# Replacements in an antibody Fv against a CPCC domain protein

Our target is a cysteine-rich CPCC domain-containing protein from Streptomyces, and the sequence shown may be only one domain of it.

Target sequence: MENSTETACRICGYDDSDALFDEYGVPQYVICPCCGNESGLGDDSVSQVRELRGLWVATGAPWAEPGMRPDDWDVLRQLTAVPPQWR

Starting antibody, heavy and light variable domains: VH: QVQLQESGPGLVKPSETLSLTCTVSGGFSSLAYWSWIRQPPGKGLEWIGYIYPSGSTNYNPSLKSRVTISVDTAKNQFSLNLNSVTAADTAVYYCARDRKFGFLSPNHGLIISVWGQGTPVTVSS VL: DIVMTQSPLSLPVTPGEPASMSCRSSQSLLYRNIVNLLDWYLQKPGQSPQLLIYLGKLRASGVSDRFSGSGSGTNFTLKISRVEAEDVGVYYCMQSVENPLTFGPGTKVDIK

Here is the predicted structure of the unmutated complex.
């Protein structure tokens, strides 16, 4: 039984089509250039995901890779991309 | 998944240079920090330093005069050179991948998320 | 350098019972009044260390919720709610506030 590949960051919703979790749910250990979260290191619990998101937002939602941030980027719009099950 | 494997000679003569390589499989992220840690026999852990792939390095001040960490992104490798070794440098050497949350300032909050298996190095005549 | 200390250095435990160990730092690890830059690692016999708890209280993926981290500033605690045989090993705390990164001396957990 296959699940869909996850490409959206569980913390911030950033999605560049790289697999973060494969079709079997196996984490790929990819570091999100937006929030800096690494798939497979603490993002398998909704409560910890929410805590990490809170820390990220409370400190100004800085990009882990600032050069990749779009000019018109907004954290509130970014958060609308968070998959519903991880909100 | 990301895996790290140390390689290099297990025996080094005093006053020579210890050279180790860490080979990374499963993804060589440009956002990760790549570090070396060592553990002398029966003792605790000592951080040696890290390299960020842009070339930025940071070393333990106690070792800074003798240490070089370098990266070869084409080979998915990073390396440790420790000059002028003595018996005190006998240890298990670990390579590691670190992460830093973007909400932390530079040089703060490195988390050693993935460790290699470790390679024992003995310094002896 | 920030000096890290741990107590007890040796902690004999019985499976099924709770266990607790402490870590203290010579300087506050609370960064910007938001987060403690204190991590816990477990080194099981014959293995390399593995990340257990980070930022004082967050569990790494796959780490049982039997493990909890608490404390702030200079005084931190790691608790195991019910010890299992697989929890044997040396528990190290580490600070990441300043260079050099420094570890505590470890608490060795053994089944008695």
């Amino acid at each position: 039984m296959e699940n869909s590949t996850e490409t959206a960051c569980r913390i911030c919703g950033y999605d560049d089509s790289d697999a973060l979790f494969d079709e079997y749910g196996v984490p790929q250990y990819v570091i999100c250039p937006c929030c800096g979260n690494e798939s497979g290191l603490g993002d398998d619990s909704v409560s910890q995901v929410r805590e990490l998101r809170g820390l990220w937002v409370a400190t100004g939602a800085p990009w882990a890779e600032p050069g990749m941030r779009p000019d018109d980027w907004d954290v509130l719009r970014q958060l609308t991309a968070v998959p519903p099950q991880w909100r | 998944q990301v895996q790290l494997q140390e390689s290099g000679p297990g025996l080094v003569k005093p006053s020579e240079t210890l050279s180790l390589t860490c080979t990374v499989s499963g993804g060589f992220s440009s956002l990760a920090y790549w570090s070396w840690i060592r553990q002398p026999p029966g003792k605790g852990l000592e951080w040696i330093g890290y390299i960020y792939p842009s070339g930025s390095t940071n070393y333990n001040p106690s070792l800074k005069s003798r240490v070089t960490i370098s990266v070869d992104t084409a080979k998915n490798q990073f390396s440790l050179n420790l000059n002028s070794v003595t018996a005190a440098d006998t240890a298990v050497y670990y390579c590691a991948r670190d992460r830093k949350f973007g909400f932390l300032s530079p040089n703060h909050g490195l988390i050693i998320s993935v460790w290699g298996q470790g390679t024992p190095v003995t310094v002896s005549s | 350098d920030i000096v890290m200390t741990q107590s007890p250095l040796s902690l004999p435990v019985t499976p099924g019972e709770p266990a607790s160990m402490s870590c203290r730092s010579s300087q506050s690890l609370l960064y910007r009044n938001i987060v403690n830059l204190l991590d816990w690692y477990l080194q099981k016999p014959g293995q390399s260390p593995q990340l257990l708890i980070y930022l004082g209280k967050l569990r790494a993926s796959g780490v049982s919720d039997r493990f909890s981290g608490s404390g702030s500033g200079t005084n931190f605690t790691l608790k195991i709610s019910r010890v299992e045989a697989e929890d044997v090993g040396v528990y190290y705390c580490m600070q990441s506030v300043e260079n050099p990164l420094t570890f505590g001396p470890g608490t060795k957990v053994d089944i008695k």

Every structure and every effect described here was computed from modelled interfaces; none was measured in an experiment.

## Trial 1: light L58Q

We begin in the second loop of the light chain, CDR-L2. Residues are numbered sequentially along each chain, so these are not standard antibody numbers. Light L58 packs on the target's Q48, E51 and L52, a patch that is part polar and part greasy. The replacement is L58Q, which keeps a medium-sized side chain but makes it polar.

The predicted effect is close to neutral, so the starting design remains the best design so far. In the model, Q58 hydrogen-bonds to the target's E51 and still packs on L52. A plausible reading is that the new polar contact roughly pays for the lost greasy one.

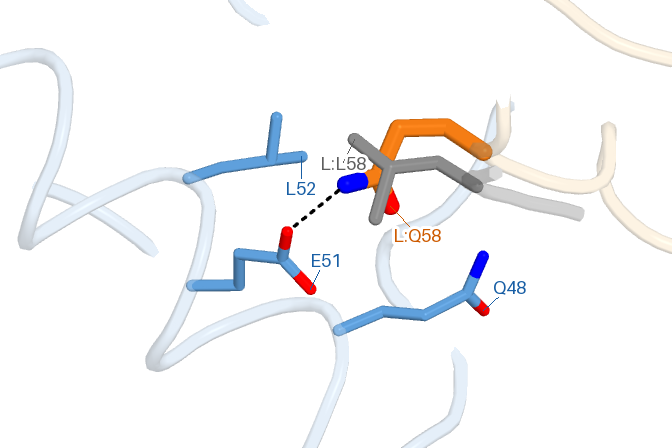
Light L58Q, with the old side chain in gray, the new one in orange and the target's Q48, E51 and L52 in blue. Dashes in these pictures mark polar contacts in a single prediction; the description keeps to bonds found in a majority of the models.

## Trial 2: heavy L31H/A32Y with light L58H

Now three replacements arrive together. In CDR-H1, heavy L31 packs on the target's I31, P33 and E65, while its neighbor A32 only grazes I31. They become H31 and Y32. In CDR-L2, light L58, with the contacts we have just seen, becomes H58.

This combination is computed to be highly unfavorable, and it is not carried forward. The model doesn't settle on a reliable placement for any of the three new side chains, so there are no new contacts to interpret. Nor can we say which replacement does the damage.

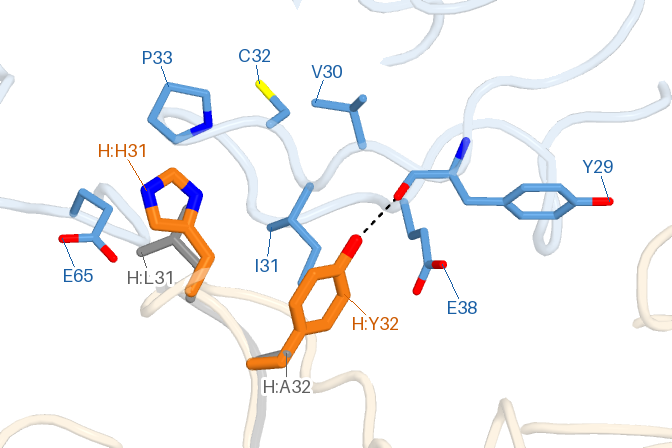
Heavy L31H and A32Y, shown with the target's Y29, V30, I31, C32, P33, E38 and E65.

## Trial 3: heavy R99A

We move to CDR-H3, the long central loop of the heavy chain. Here R99 packs on the target's E38 and L41, and its side chain hydrogen-bonds to the backbone of L41. R99A removes nearly all of that side chain, charge included.

The replacement is predicted to strengthen binding by a large margin, and it becomes the best design so far. A99 itself makes only slight contact with E38 and L41. Around it, though, heavy F101 now packs on the target's L41, and light Y54 packs on L41 and G42, while light S61 gives up its packing on L41. Perhaps the smaller side chain leaves room for the aromatic residues to reach L41.

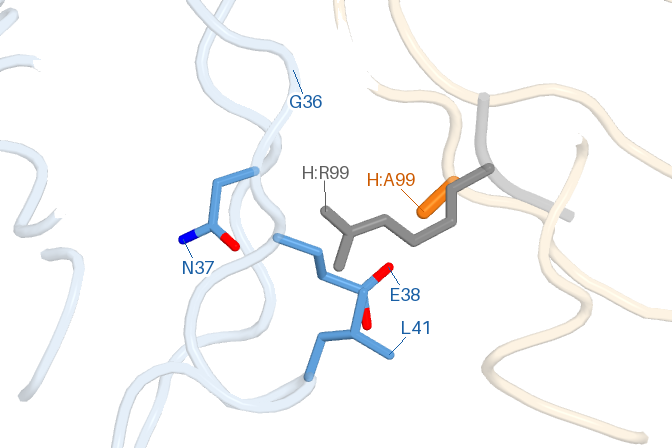
Heavy R99A, shown with the target's G36, N37, E38 and L41.

## Trial 4: light L58K

Back to light position 58, now with A99 in place. L58 packs on the target's Q48 and L52. The replacement is L58K, a long, positively charged side chain facing a patch that includes the acidic E51.

On charge alone, that looks reasonable. Yet L58K is predicted to weaken binding severely, and the design with A99 stays in front. K58 does form a salt bridge with E51 and packs against it, but the contacts with Q48 and L52 go. Nearby, light S61 loses its hydrogen bonds to the backbone of the target's L41 and G42. The likely lesson is that one added charge pair doesn't make up for those losses, particularly as light K57 already pairs with E51.

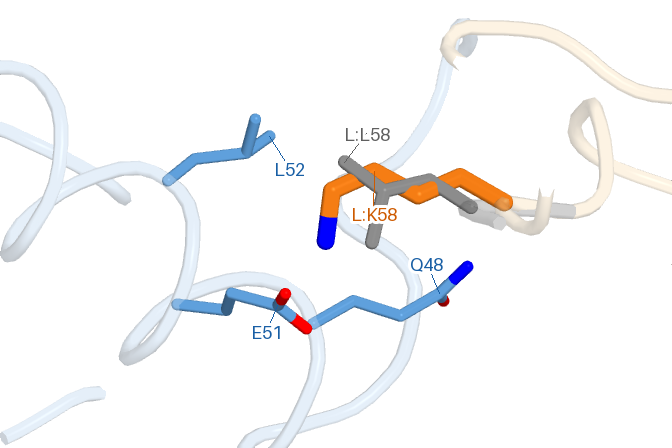
Light L58K, shown with the target's Q48, E51 and L52.

## Trial 5: heavy G102A

In CDR-H3 again, heavy G102 has no side chain to offer, but its backbone hydrogen-bonds with the backbone of the target's C35. G102A adds a single methyl group.

The predicted effect is strongly positive, and A102 joins A99 in the best design so far. The backbone bond to C35 remains, and the residue now packs on the target's C35, P62, W63 and A64. Light S61 loses a hydrogen bond to the backbone of L41. The gain probably comes from the small greasy group finding a surface it can cover without disturbing the backbone bond.

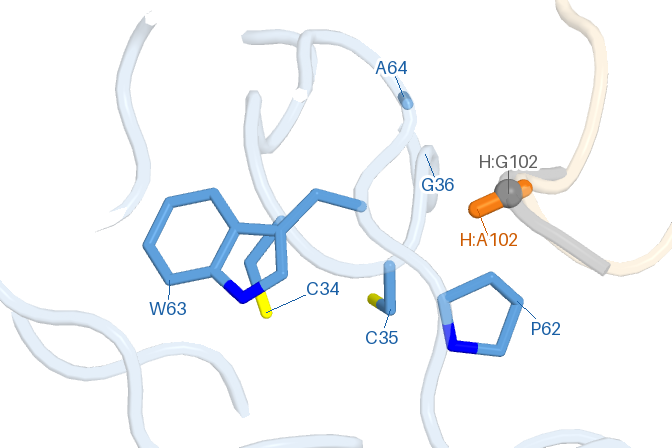
Heavy G102A, shown with the target's C34, C35, G36, P62, W63 and A64.

## Trial 6: heavy W34Y/K100R with light L58F

Three replacements again. Heavy W34, in CDR-H1, has no steady contact with the target, and it becomes Y34. Heavy K100, in CDR-H3, just brushes the target's G36, and it becomes R100. Light L58, packing on Q48 and L52, becomes F58, which is larger and aromatic.

Together they are computed to be favorable, a clear gain though not a dramatic one, and all three are carried forward. F58 packs on the target's Q48, E51 and L52. R100 makes slight contact with G36 and A64, Y34 still has no steady contact, and heavy Y52 loses a hydrogen bond to E65. The broader packing of F58 is the most visible change, but the three were never separated, so the credit stays shared.

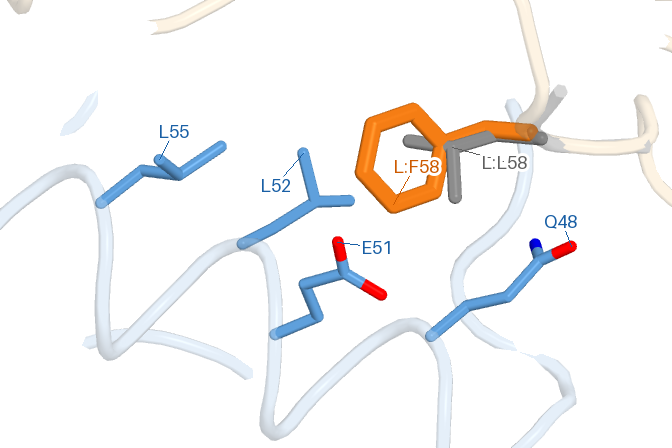
Light L58F, shown with the target's Q48, E51, L52 and L55.

## Trial 7: light F58D

The same light position now gets an acid. F58 covers the target's Q48, E51 and L52, and F58D swaps that ring for a short, negatively charged side chain.

Binding is predicted to weaken drastically, so F58 stays. D58 sits close to the target's E51, which carries the same charge. Light S61 loses hydrogen bonds to G40, L41 and G42, though it now packs on G40, and light V35 picks up packing on L55. Repulsion between the two acids, along with the lost aromatic packing, is a reasonable explanation.

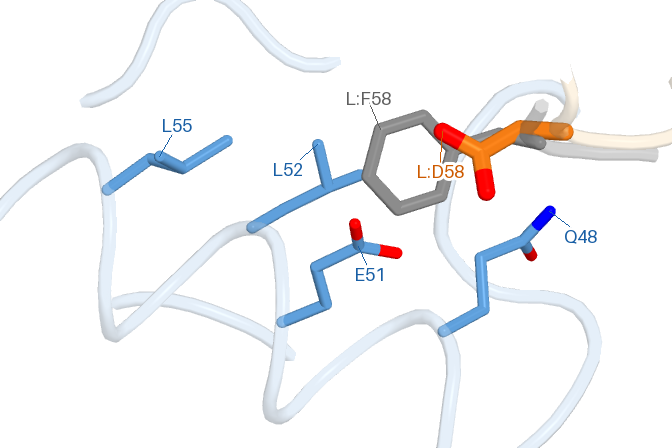
Light F58D, shown with the target's Q48, E51, L52 and L55.

## Trial 8: heavy N58Y/S105P with light V97L

Next come three positions without steady target contacts: heavy N58 in CDR-H2, heavy S105 in CDR-H3 and light V97 in CDR-L3. They become Y58, P105 and L97.

The predicted effect is negligible, and the best design so far is unchanged. None of the new side chains gains a steady contact either, which fits the flat result.

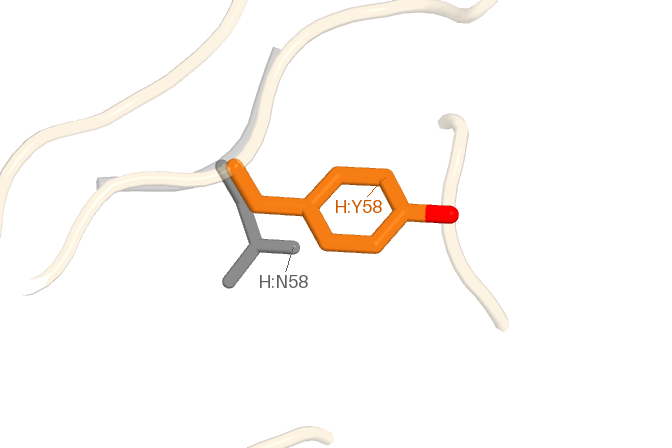
Heavy N58Y, with no target residue close enough to be drawn.

## Trial 9: light K57S

Light K57, in CDR-L2, makes a salt bridge with the target's E51. K57S removes the charge and most of the length.

One might expect a penalty, yet binding is predicted to stay about the same, and K57 is kept. S57 only skims the target's Q48. Elsewhere, heavy Y52 gains a hydrogen bond to E65, and light S61 gains one to the backbone of L41. These may offset the lost salt bridge.

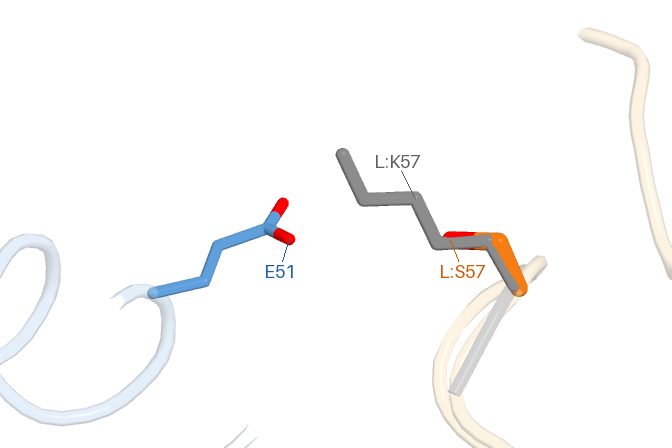
Light K57S, shown with the target's E51.

## Trial 10: light G56N

One step along the loop, light G56 has no steady target contact. G56N gives it a polar side chain.

The computed change is too small to matter, and G56 remains. N56 doesn't reach the target either. Light S61 gains a hydrogen bond to the backbone of the target's L41, but that brings no clear predicted benefit.

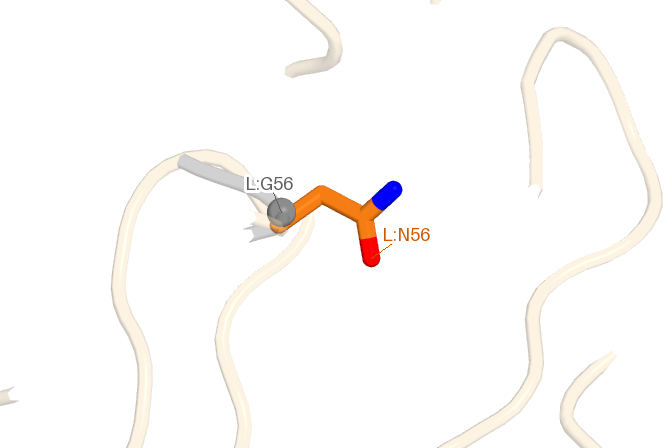
Light G56N, with no target residue close enough to be drawn.

## Trial 11: heavy N58Y

Heavy N58Y returns, this time alone. As before, N58 has no steady contact with the target.

It is predicted to be neutral by itself too, and it is not adopted. Y58 stays out of contact, while light S61 loses a hydrogen bond to the target's D44. That loss has no visible cost in the prediction, and the contacts don't tell us why.

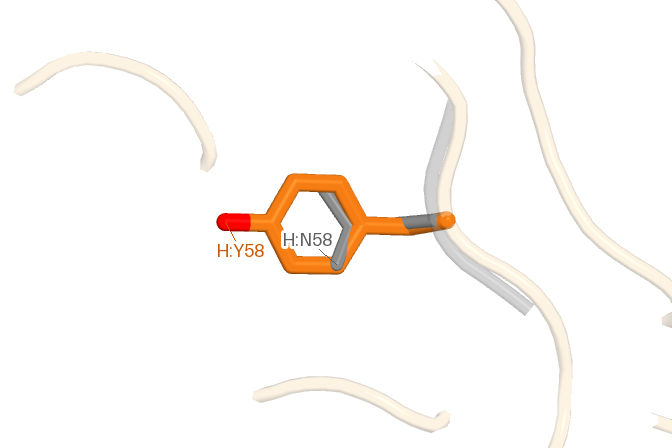
Heavy N58Y on its own, with no target residue close enough to be drawn.

## Trial 12: heavy A99K

Heavy position 99 now holds alanine, which packs on the target's E38. A99K puts a long, positive side chain back where arginine once was.

This one is computed to be unfavorable, a plain loss, and A99 is retained. K99 is hardly idle: it packs on the target's I31, E38 and L41, and its side chain hydrogen-bonds to the backbone of G36. Light V35 also gains packing on L55, and light L51 on L41. But heavy F101 and I111 both lose their packing on L41, and heavy V2 loses Y29. As with arginine, the long side chain may be crowding out greasy contacts.

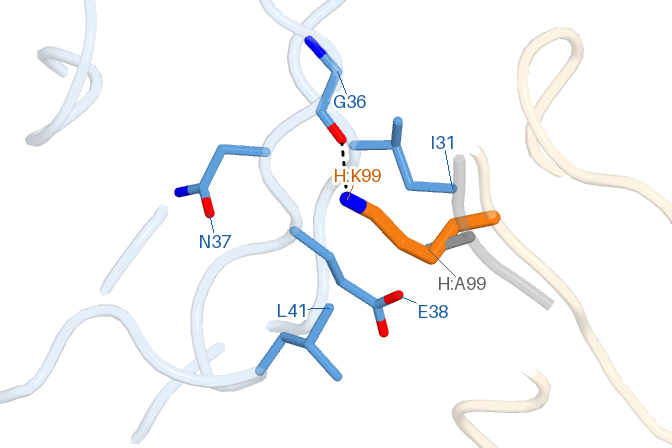
Heavy A99K, shown with the target's I31, G36, N37, E38 and L41.

## Trial 13: light V97L

Light V97L is also tried alone. V97 has no steady target contact, and the replacement merely enlarges a greasy side chain.

No meaningful effect is predicted, so V97 stays. L97 remains out of contact, although heavy Y52 gains a hydrogen bond to the target's E65.

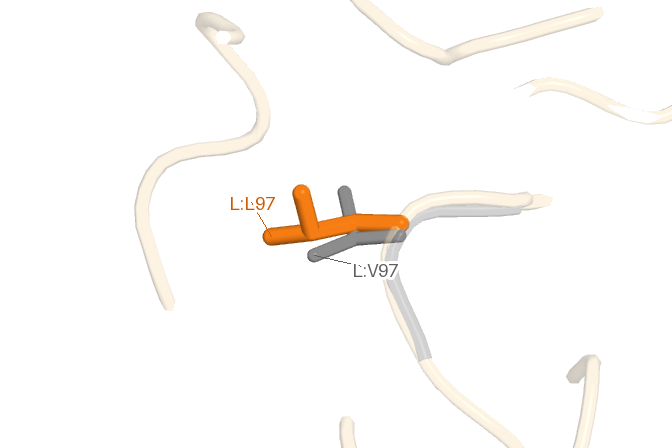
Light V97L, with no target residue close enough to be drawn.

## Trial 14: light R32N

In CDR-L1, light R32 makes no steady contact with the target. R32N trades a positive charge for a shorter, neutral polar group.

Predicted binding barely moves, and R32 is kept. N32 makes no steady contact, so neither side chain appears to matter much here.

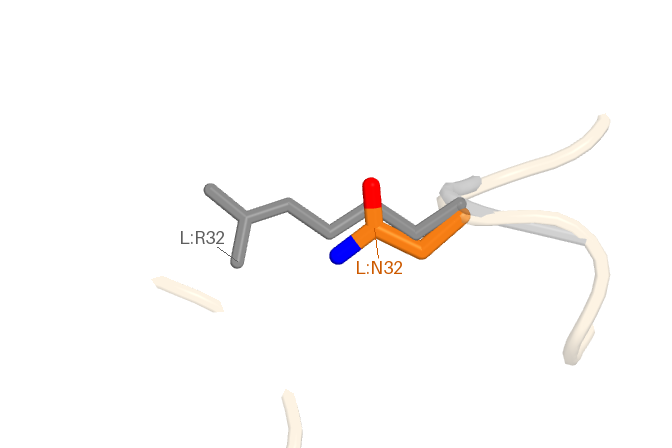
Light R32N, with no target residue close enough to be drawn.

## Trial 15: light R59Q

Light R59, in CDR-L2, hydrogen-bonds to the target's Q48 through its own backbone. R59Q therefore changes a side chain that isn't making the listed contact.

The replacement is predicted to be neutral, and R59 stays. Q59 keeps the backbone bond to Q48, which probably explains much of the tolerance. Light I34 gains packing on L55, while light G62 loses a backbone hydrogen bond to D44.

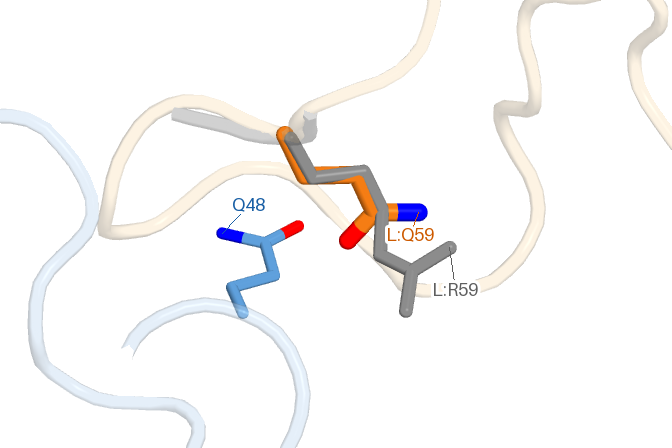
Light R59Q, shown with the target's Q48.

## The design that leads

The overall best is the design reached in trial 6, carrying heavy W34Y, R99A, K100R and G102A with light L58F. It is predicted to bind far better than the starting design.

Final antibody, heavy and light variable domains: VH: QVQLQESGPGLVKPSETLSLTCTVSGGFSSLAYYSWIRQPPGKGLEWIGYIYPSGSTNYNPSLKSRVTISVDTAKNQFSLNLNSVTAADTAVYYCARDARFAFLSPNHGLIISVWGQGTPVTVSS VL: DIVMTQSPLSLPVTPGEPASMSCRSSQSLLYRNIVNLLDWYLQKPGQSPQLLIYLGKFRASGVSDRFSGSGSGTNFTLKISRVEAEDVGVYYCMQSVENPLTFGPGTKVDIK

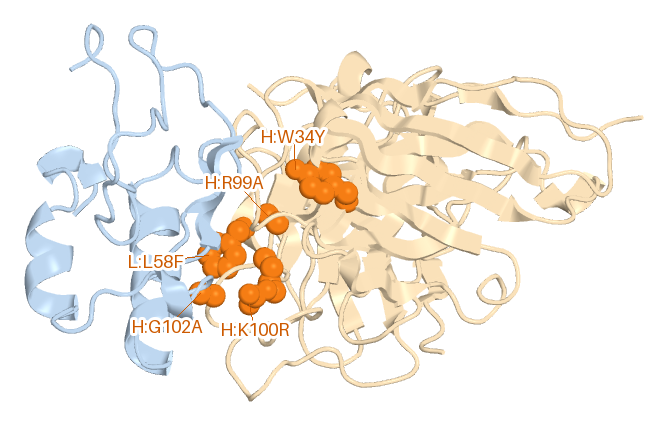
The whole final complex, with the target in pale blue, the binder in pale orange and the side chains that differ from the start as orange spheres.

## What this target wants from a binder

The predictions favor a greasy, aromatic center flanked by polar contacts. In CDR-H3, heavy F101 packs on the target's N37, L41 and L52, and F103 on L52, L55, W56 and T59. Neither was varied, so their importance is inferred from contacts alone. The same holds for heavy R97, which pairs with E38, and light S61, which hydrogen-bonds around G40 to D44.

Heavy 99 favors a small side chain: alanine is predicted to beat both arginine and lysine, even though the long ones make more contacts of their own. At heavy 102, alanine is favored over glycine, adding packing near P62 and W63 while keeping the backbone bond to C35.

Light 58 favors a side chain that covers L52. Leucine and glutamine come out about equal, and phenylalanine belongs to a favorable trio but was never tested alone. Lysine and aspartate are both predicted to be costly, so a charge here is best avoided. Histidine appeared only in an unfavorable combination that also changed heavy L31 and A32, which leaves all three of those replacements in doubt.

Light K57 looks replaceable despite its salt bridge. The substitutions tried at light 32, 56, 59 and 97 and at heavy 58 make little predicted difference, so those positions look like poor places to seek large gains.